The target is 7-carboxy-7-deazaguanine synthase from Pseudomonadota, or possibly one domain of it: MIHKKDEIKFVLCSREDYDWAKKILDQYQLTEKCHVLFSPVYQKLNTTDLGNWILEDHLPVRLQIQLHKLLWGEKPGV

The starting binder is a nanobody (VHH): EVQLVESGGGLVQAGGSLRLSCVASGIDSGILTVAWYRQPPGNERDWVATIGPATTDYADSVKGRFTVSRDNAKNTLYLQMNSLEPEDTATYYCWDLNRDIWGQGTLVTVSS

Computed backbone of the complex, before any changes:
């Protein structure tokens, strides 16, 4: 029997969203229970900024980005 | 089993208001990031607004006229649309970015 941890993805628009997510991780100890992903909303939160925040805070989360939007920006309304 | 259902669309005269709802089932509350998109007849989908856990953002074309809000107890998101113009005519969709699911859309028609 294969057992997978659940995944929880936080899609973040701002520093305020990041701080909120950090608080939730600590309050519920989510990184010990699930795989946690942080993903920036394209053109609303700079990916490098988010990555640096994760590193500075030593958060055990994965950074997820949408490379096609980063390179080509093909979605309407971006 | 997660589903999004939009409702509240209809016919309204220019200058009028509508409130759209996006109801989520099978979703735990508290981490929902949702975007509203619209597709005018014969055109591509345009981004309208995004509501994250702590902040919101709007397309320039709707700032000051549209407001997003949420009711986590009901797993419902709202798009309040004021001062509607004929160019706002479109099918409106909600998109759960956390789970990558879309609703089926609700049609808004704004007559002059």
């Amino acid at each position: 029997m294969i057992h997978k941890k659940d995944e929880i993805k936080f899609v973040l628009c701002s520093r305020e969203d990041y701080d909120w997510a950090k608080k939730i991780l600590d309050q519920y100890q989510l990184t010990e229970k699930c795989h946690v992903l942080f993903s920036p909303v394209y053109q609303k939160l700079n990916t490098t900024d988010l990555g640096n925040w994760i590193l500075e805070d030593h958060l055990p989360v994965r950074l997820q980005i949408q490379l096609h939007k980063l390179l080509w920006g093909e979605k309407p309304g971006v | 089993e997660v589903q999004l259902v939009e409702s509240g669309g209809g016919l309204v005269q220019a200058g009028g208001s509508l409130r759209l709802s996006c109801v989520a089932s099978g979703i735990d509350s508290g981490i929902l990031t949702v975007a509203w998109y619209r597709q005018p007849p014969g055109n591509e989908r345009d981004w309208v607004a995004t509501i994250g856990p702590a902040t919101t953002d709007y397309a320039d074309s709707v700032k000051g006229r549209f407001t997003v809000s949420r009711d986590n107890a009901k797993n419902t998101l709202y798009l309040q649309m004021n001062s509607l113009e004929p160019e706002d005519t479109a099918t409106y969709y909600c998109w759960d970015l956390n789970r990558d699911i879309w609703g089926q859309g609700t049609l808004v028609t704004v007559s002059s």

The site on the target spans helix residues Glu16, Asp17, Trp20, Ile24 and Lys69, strand residues Lys9, Phe10 and Val11, and loop residues Cys13, Ser14, Val41, Lys44, Gln66, Glu74 and Lys75. Numbering is sequential along each chain rather than by an antibody scheme.

Every structure and binding effect here is computed rather than measured. Each mutant alters the binder and is compared with the parent sequence, the best design up to that point. The first parent is the starting nanobody, which cannot be placed on the target with confidence.

## Mutant 1

What does a negative charge do in the binder's CDR2 loop, with Thr55 to Asp?

Result: The mutation is predicted to diminish binding and is dropped. Neither version has a reliable pose, so contacts cannot explain the difference.

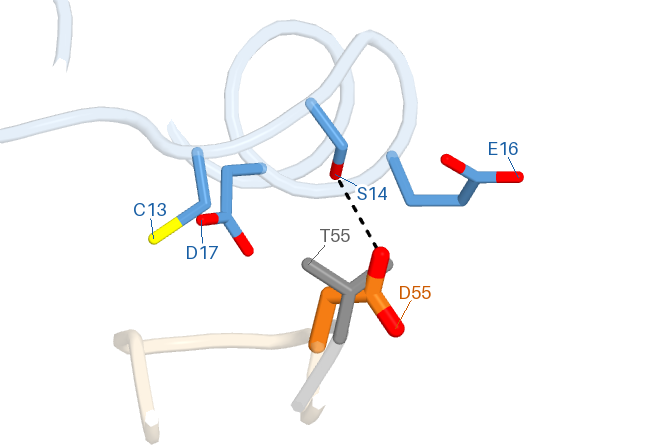
Thr55 to Asp near target Cys13, Ser14, Glu16 and Asp17, with the old side chain gray, the new one orange and target residues blue. Here and below, any dashes link polar atoms that lie close in one sampled model; the text counts only contacts that most of the models share.

## Mutant 2

How does a hydrophobic side chain fare in CDR3, with Asn98 to Ile?

Result: This mutant is inferior by the score, and Asn98 stays. Isoleucine gives up the amide's ability to hydrogen bond, but with the pose still uncertain, no lost partner can be named.

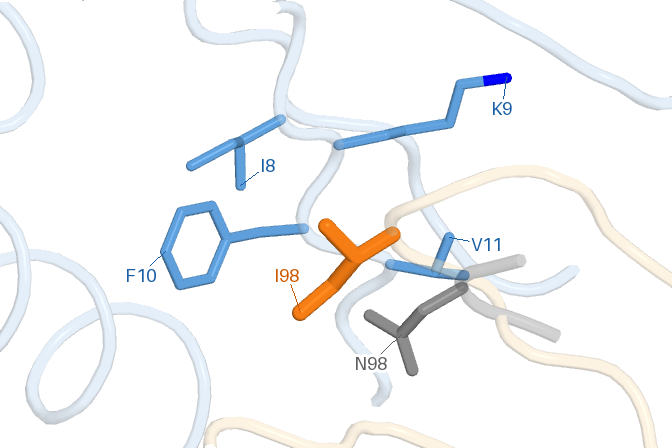
Asn98 to Ile beside target Ile8, Lys9, Phe10 and Val11.

## Mutant 3

What follows from Gly30 to Leu together with Ile31 to Asp in CDR1?

Result: The pair is predicted to diminish binding and is discarded. One mutation adds bulk and the other adds charge, but there is no dependable pose in which to judge either.

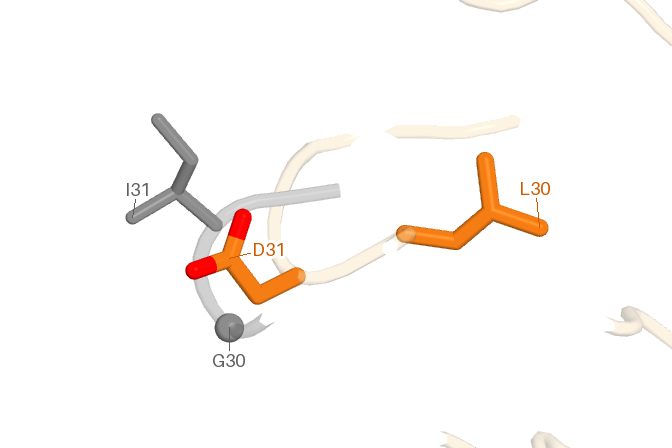
Gly30 to Leu and Ile31 to Asp, with the old binder laid onto the new pose and no target residue close enough to draw.

## Mutant 4

What about an aromatic ring in CDR1, with Ile31 to Phe?

Result: This single mutation is predicted to boost binding greatly, and the mutant becomes the parent sequence. A credible pose emerges, with Phe31 resting against the target's Phe10 and Trp20. A broad, flat ring probably covers this aromatic patch better than branched isoleucine can.

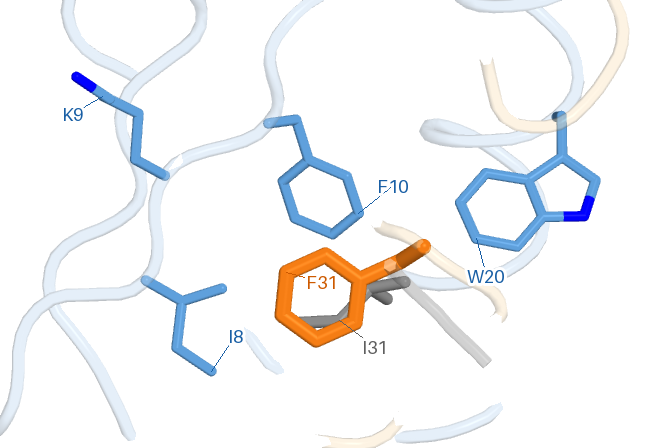
Ile31 to Phe beside target Ile8, Lys9, Phe10 and Trp20.

## Mutant 5

How does the new parent respond to Thr55 to Arg in CDR2 and Leu97 to Ile in CDR3?

Result: The mutant is far inferior by the score and is dropped. In the parent, Thr55 touches target Cys13 and Ser14 and hydrogen bonds to Ser14 and Asp17, while Leu97 lies against target Val11 and Val41. The mutant has no reliable pose. Arginine may be too long for those close hydrogen bonds, though the reshaped side chain at 97 could also be responsible.

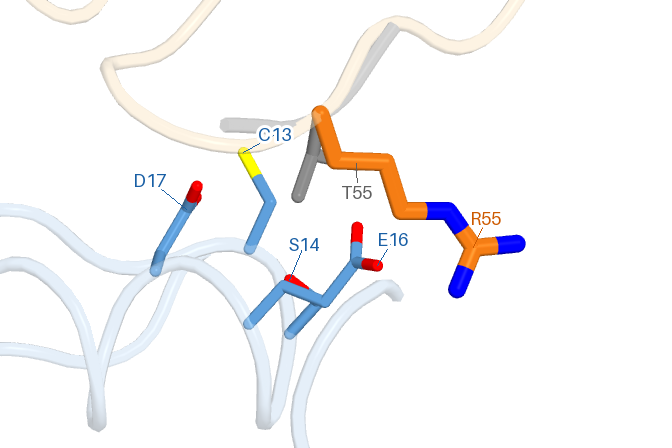
Thr55 to Arg, laid onto the parent's pose near target Cys13, Ser14, Glu16 and Asp17.

## Mutant 6

What happens when Thr50 to Val replaces a CDR2 hydroxyl with a methyl group?

Result: The swap is predicted to diminish binding, so the parent stands. Val50 makes fuller contact with target Cys13, which Thr50 only grazes, but the pose shifts. The binder's Trp102 reaches target Pro76, while its Phe31 loses target Trp20. That lost aromatic contact may outweigh the gains.

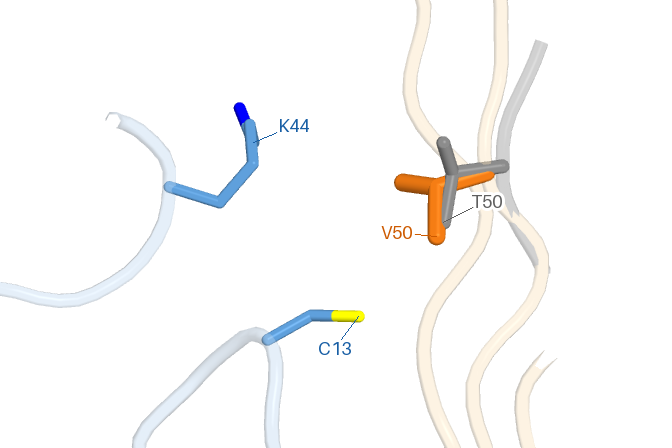
Thr50 to Val near target Cys13 and Lys44.

## Mutant 7

What comes of Pro53 to Gln in CDR2 with Asp100 to Glu in CDR3?

Result: Predicted binding is sharply diminished, and neither mutation is kept. Pro53 sits against target Asp17 and Trp20 in the parent, and Asp100 forms a salt bridge with target Lys69. The mutant cannot be placed confidently. Glutamine may loosen a loop that proline stiffens, or glutamate may hold the same charge too far out.

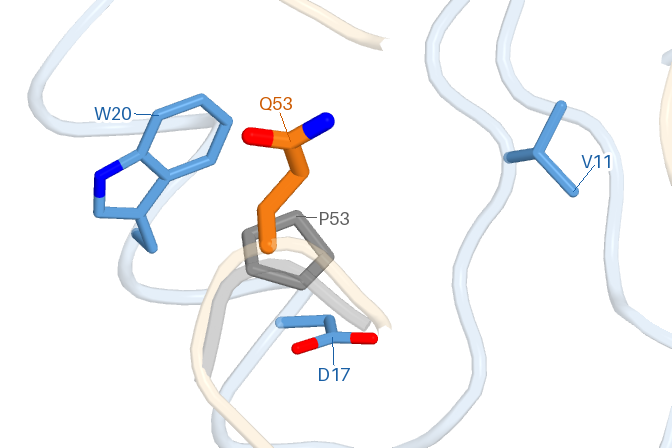
Pro53 to Gln near target Val11, Asp17 and Trp20.

## Mutant 8

How do two larger side chains fare, Ala54 to Tyr and Asn98 to Gln?

Result: By the score this mutant is far inferior, and it is set aside. The parent's Ala54 touches target Glu16 and hydrogen bonds through its backbone to Asp17. Asn98 lies against target Val11 and makes hydrogen bonds with Lys9 that involve both backbones. No trustworthy pose remains, perhaps because backbone bonds need a close approach that one of the new side chains disturbs.

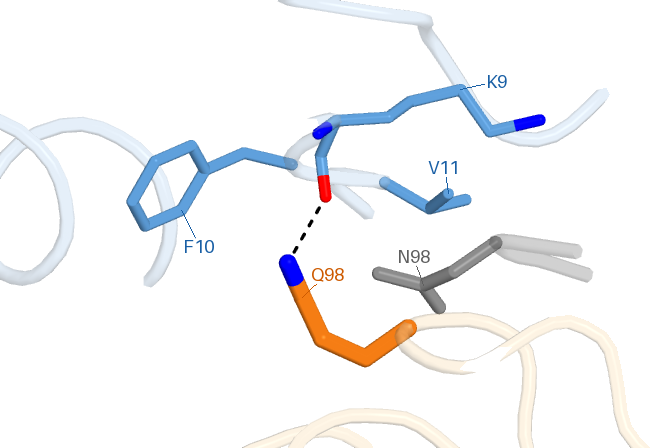
Asn98 to Gln beside target Lys9, Phe10 and Val11.

## Mutant 9

What is the effect of Phe31 to Leu combined with Ala54 to Ser?

Result: These mutations are predicted to diminish binding greatly and are dropped. The contacts do not explain it: Leu31 still meets target Phe10 and Trp20, and Ser54 keeps alanine's contacts with target Glu16 and Asp17. Leucine may cover the aromatic patch less well, but serine's part cannot be separated out.

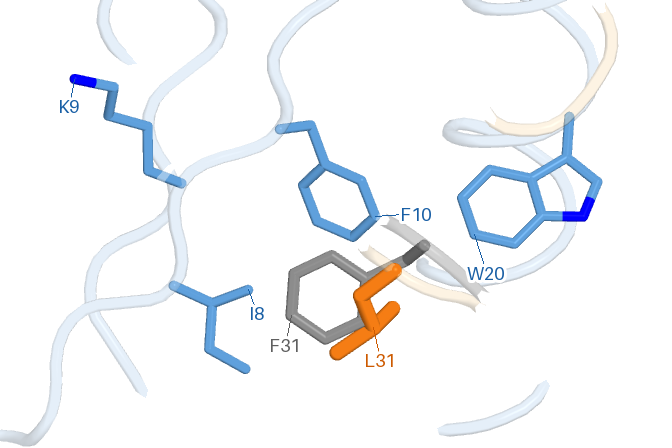
Phe31 to Leu beside target Ile8, Lys9, Phe10 and Trp20.

## Mutant 10

What if all three loops change, through Thr33 to Leu, Thr55 to Ser, Asn98 to Asp and Asp100 to Glu?

Result: The combination is far inferior by the score, leaving the parent in place. The parent's Thr33 touches target Val11 and hydrogen bonds to its backbone, a bond that leucine's side chain cannot make. The other mutations alter the partners of target Ser14, Asp17, Lys9 and Lys69. The pose becomes uncertain, and no one mutation can be blamed.

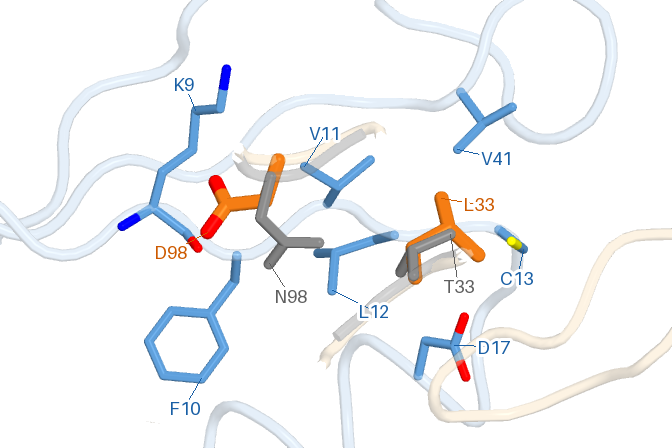
Thr33 to Leu and Asn98 to Asp, laid onto the parent's pose near target residues including Lys9, Val11 and Val41.

## Mutant 11

How does the binder take Gly52 to Ala, Thr55 to Ser, Trp95 to Lys and Asn98 to His?

Result: Together they are predicted to boost binding, and all four enter the parent sequence. Ala52 settles against target Cys13, which glycine only brushes. Ser55 gives up threonine's packing but keeps its hydrogen bonds to target Ser14 and Asp17. Where Trp95 has no steady partner, Lys95 forms a salt bridge with target Glu74, although it also nears the like charge of target Lys69. His98 preserves asparagine's contacts and adds packing against target Lys9.

Elsewhere, the binder's Ala54 gains packing with target Asp17 and Trp20, while its Pro53 loses Asp17 and its Leu97 loses Val11. The new salt bridge and closer fit plausibly help, but the credit belongs to the set.

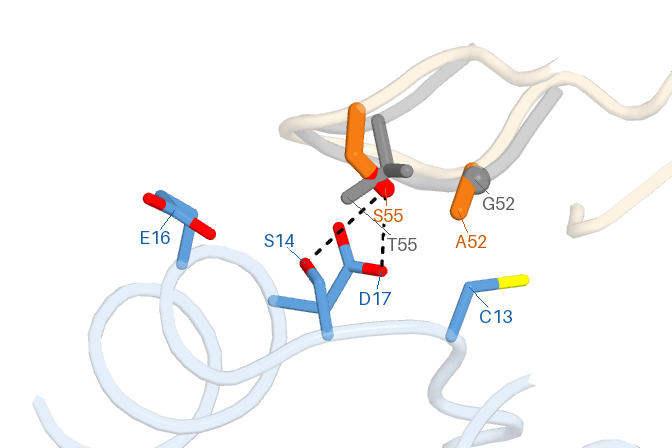
Gly52 to Ala and Thr55 to Ser near target Cys13, Ser14, Glu16 and Asp17.

## Mutant 12

What do Ala54 to Asp and Ser55 to Ala do side by side in CDR2?

Result: A large drop in binding is predicted, and the pair is rejected. The parent's Ala54 nestles against target Glu16, Asp17 and Trp20, so aspartate would bring negative charge next to two acids. Alanine at 55 removes the hydroxyl that bonds to target Ser14 and Asp17. Either could explain why the mutant has no reliable pose.

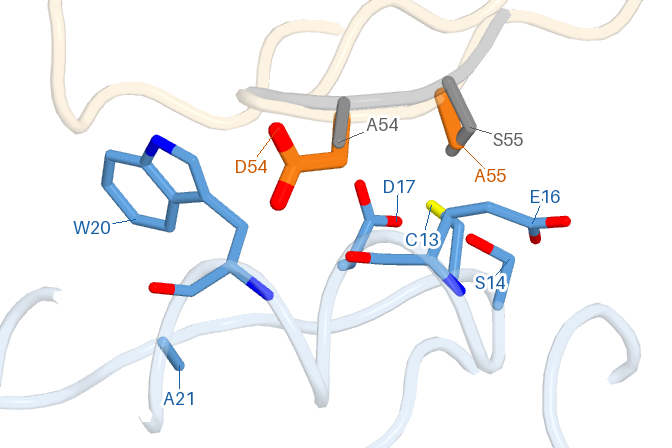
Ala54 to Asp and Ser55 to Ala, laid onto the parent's pose near target residues including Ser14, Glu16, Asp17 and Trp20.

## Mutant 13

What happens when CDR3 becomes more positive, through Leu97 to Lys and Asp100 to Gly?

Result: The score rates this mutant far inferior, and the parent is retained. Lysine puts a charge where Leu97 meets the hydrophobic target Val41, and glycine cannot form Asp100's salt bridge with target Lys69. Both may contribute to the loss of a dependable pose.

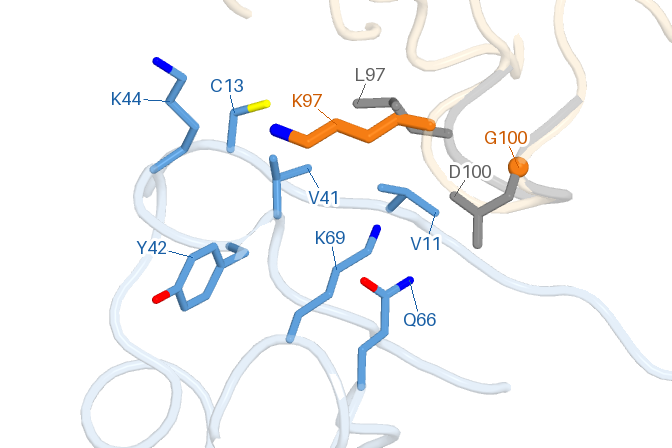
Leu97 to Lys and Asp100 to Gly, laid onto the parent's pose near target residues including Val41, Lys44 and Lys69.

## Mutant 14

How does the interface respond to Thr33 to Tyr, Pro53 to Leu, Ala54 to Arg and His98 to Gln?

Result: The set is predicted to diminish binding greatly and is not kept. In the parent, Thr33 and His98 hold the target strand at Val11 and Lys9, while Pro53 and Ala54 lie against the target helix around Trp20. The mutant's placement is uncertain. Arginine could in principle pair with target Glu16 or Asp17, but three bulkier residues may crowd these close contacts.

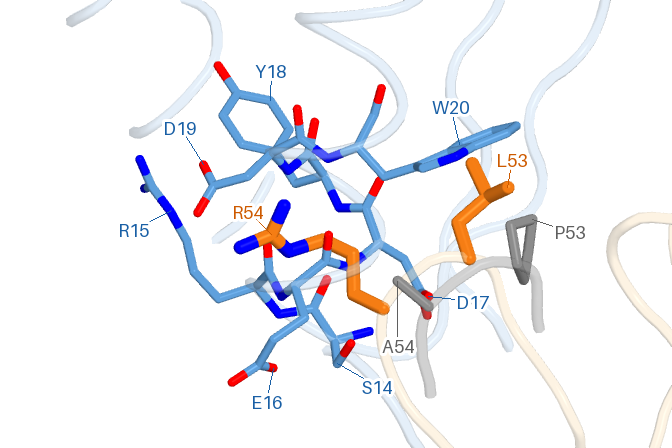
Pro53 to Leu and Ala54 to Arg, laid onto the parent's pose near target residues including Glu16, Asp17 and Trp20.

## Mutant 15

What results from Gly30 to Arg in CDR1 with Thr50 to Val in CDR2?

Result: This mutant is superior by the score and becomes the parent sequence. Arg30 lightly touches target Trp20, where glycine has no steady contact. Val50 rests against target Cys13, replacing threonine's faint contacts with Cys13 and Lys44.

The same valine is unfavorable alone in mutant 6. The difference could come from Arg30 or from the mutations inherited from mutant 11, so a substitution needs judging in its context.

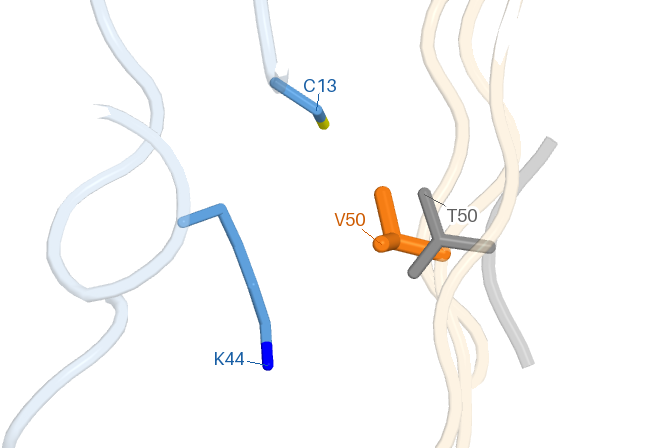
Thr50 to Val near target Cys13 and Lys44.

## Mutant 16

What is the effect of Phe31 to Tyr, Thr33 to Ile, Ala52 to Val and Asp100 to Ile?

Result: Binding is predicted to be much diminished, and the parent stays. Its Phe31 now lies against target Trp20 and Ile24, a nonpolar surface where tyrosine would add a hydroxyl. Valine adds bulk where Ala52 meets target Cys13. The isoleucines cannot make Thr33's hydrogen bond to target Val11 or Asp100's salt bridge to target Lys69. No reliable pose remains, and the causes cannot be separated.

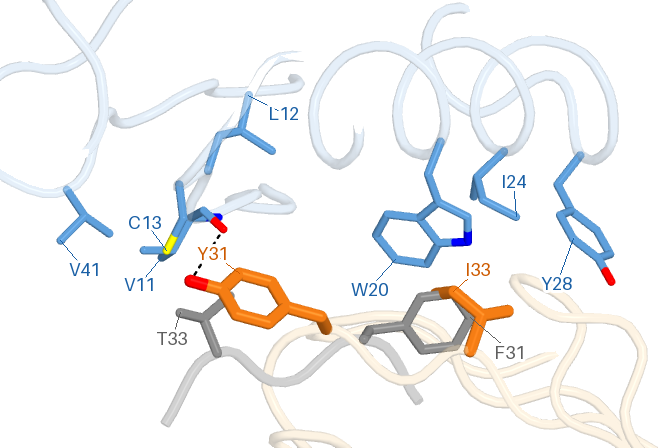
Phe31 to Tyr and Thr33 to Ile near target residues including Val11, Trp20 and Ile24.

## Mutant 17

How does CDR2 fare with Val50 to Glu and Ala54 to Tyr?

Result: Far inferior by the score, this mutant is discarded. Glutamate puts a charge where Val50 meets target Cys13, and tyrosine may crowd Ala54's close approach to target Glu16 and Asp17. As in mutant 8, which also carries Tyr54, the binder cannot be placed confidently.

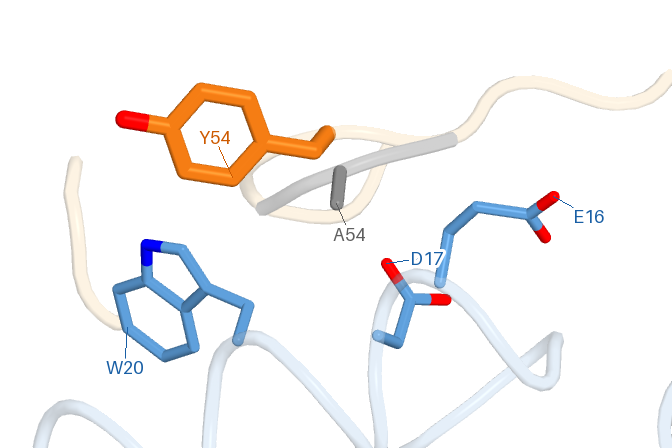
Ala54 to Tyr, laid onto the parent's pose near target Glu16, Asp17 and Trp20.

## What the target favors

The best design overall is mutant 15: EVQLVESGGGLVQAGGSLRLSCVASGIDSRFLTVAWYRQPPGNERDWVAVIAPASTDYADSVKGRFTVSRDNAKNTLYLQMNSLEPEDTATYYCKDLHRDIWGQGTLVTVSS

It carries Gly30 to Arg, Ile31 to Phe, Thr50 to Val, Gly52 to Ala, Thr55 to Ser, Trp95 to Lys and Asn98 to His. It is far superior to the start by the score, and its modelled interface is moderately confident.

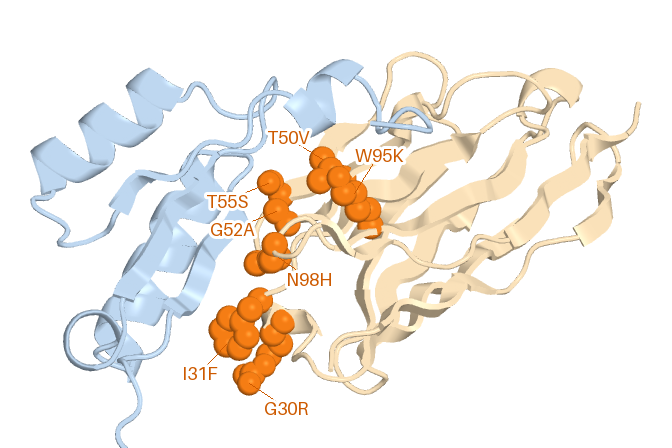
The whole final complex, with the target pale blue, the binder pale orange and side chains that differ from the start as orange spheres.

The predictions favor phenylalanine at binder position 31, against target Trp20 and Ile24; this is the only gain traced to a single mutation. In CDR2 they favor compact residues: Val50 and Ala52 against target Cys13, Pro53 against Trp20, Ala54 close to Glu16 and Asp17, and a small hydroxyl side chain at 55 for Ser14 and Asp17. The binder's Thr33 and His98 hydrogen bond to the target strand's backbone at Val11 and Lys9, and its Leu97 supplies a hydrophobic partner for target Val41.

Complementary charges complete the modelled interface. The binder's Lys95 pairs with target Glu74, its Asp100 with target Lys69, and its Asp57 with target Lys44, which also rests against the framework's Trp47.

The predictions disfavor bulk or charge at binder positions 54 and 55, charge at 50 or 97, and replacing Phe31, Thr33, Pro53 or Asp100. Most of these warnings come from mutants with several mutations, so they are firmer as a pattern than as rules for any one position.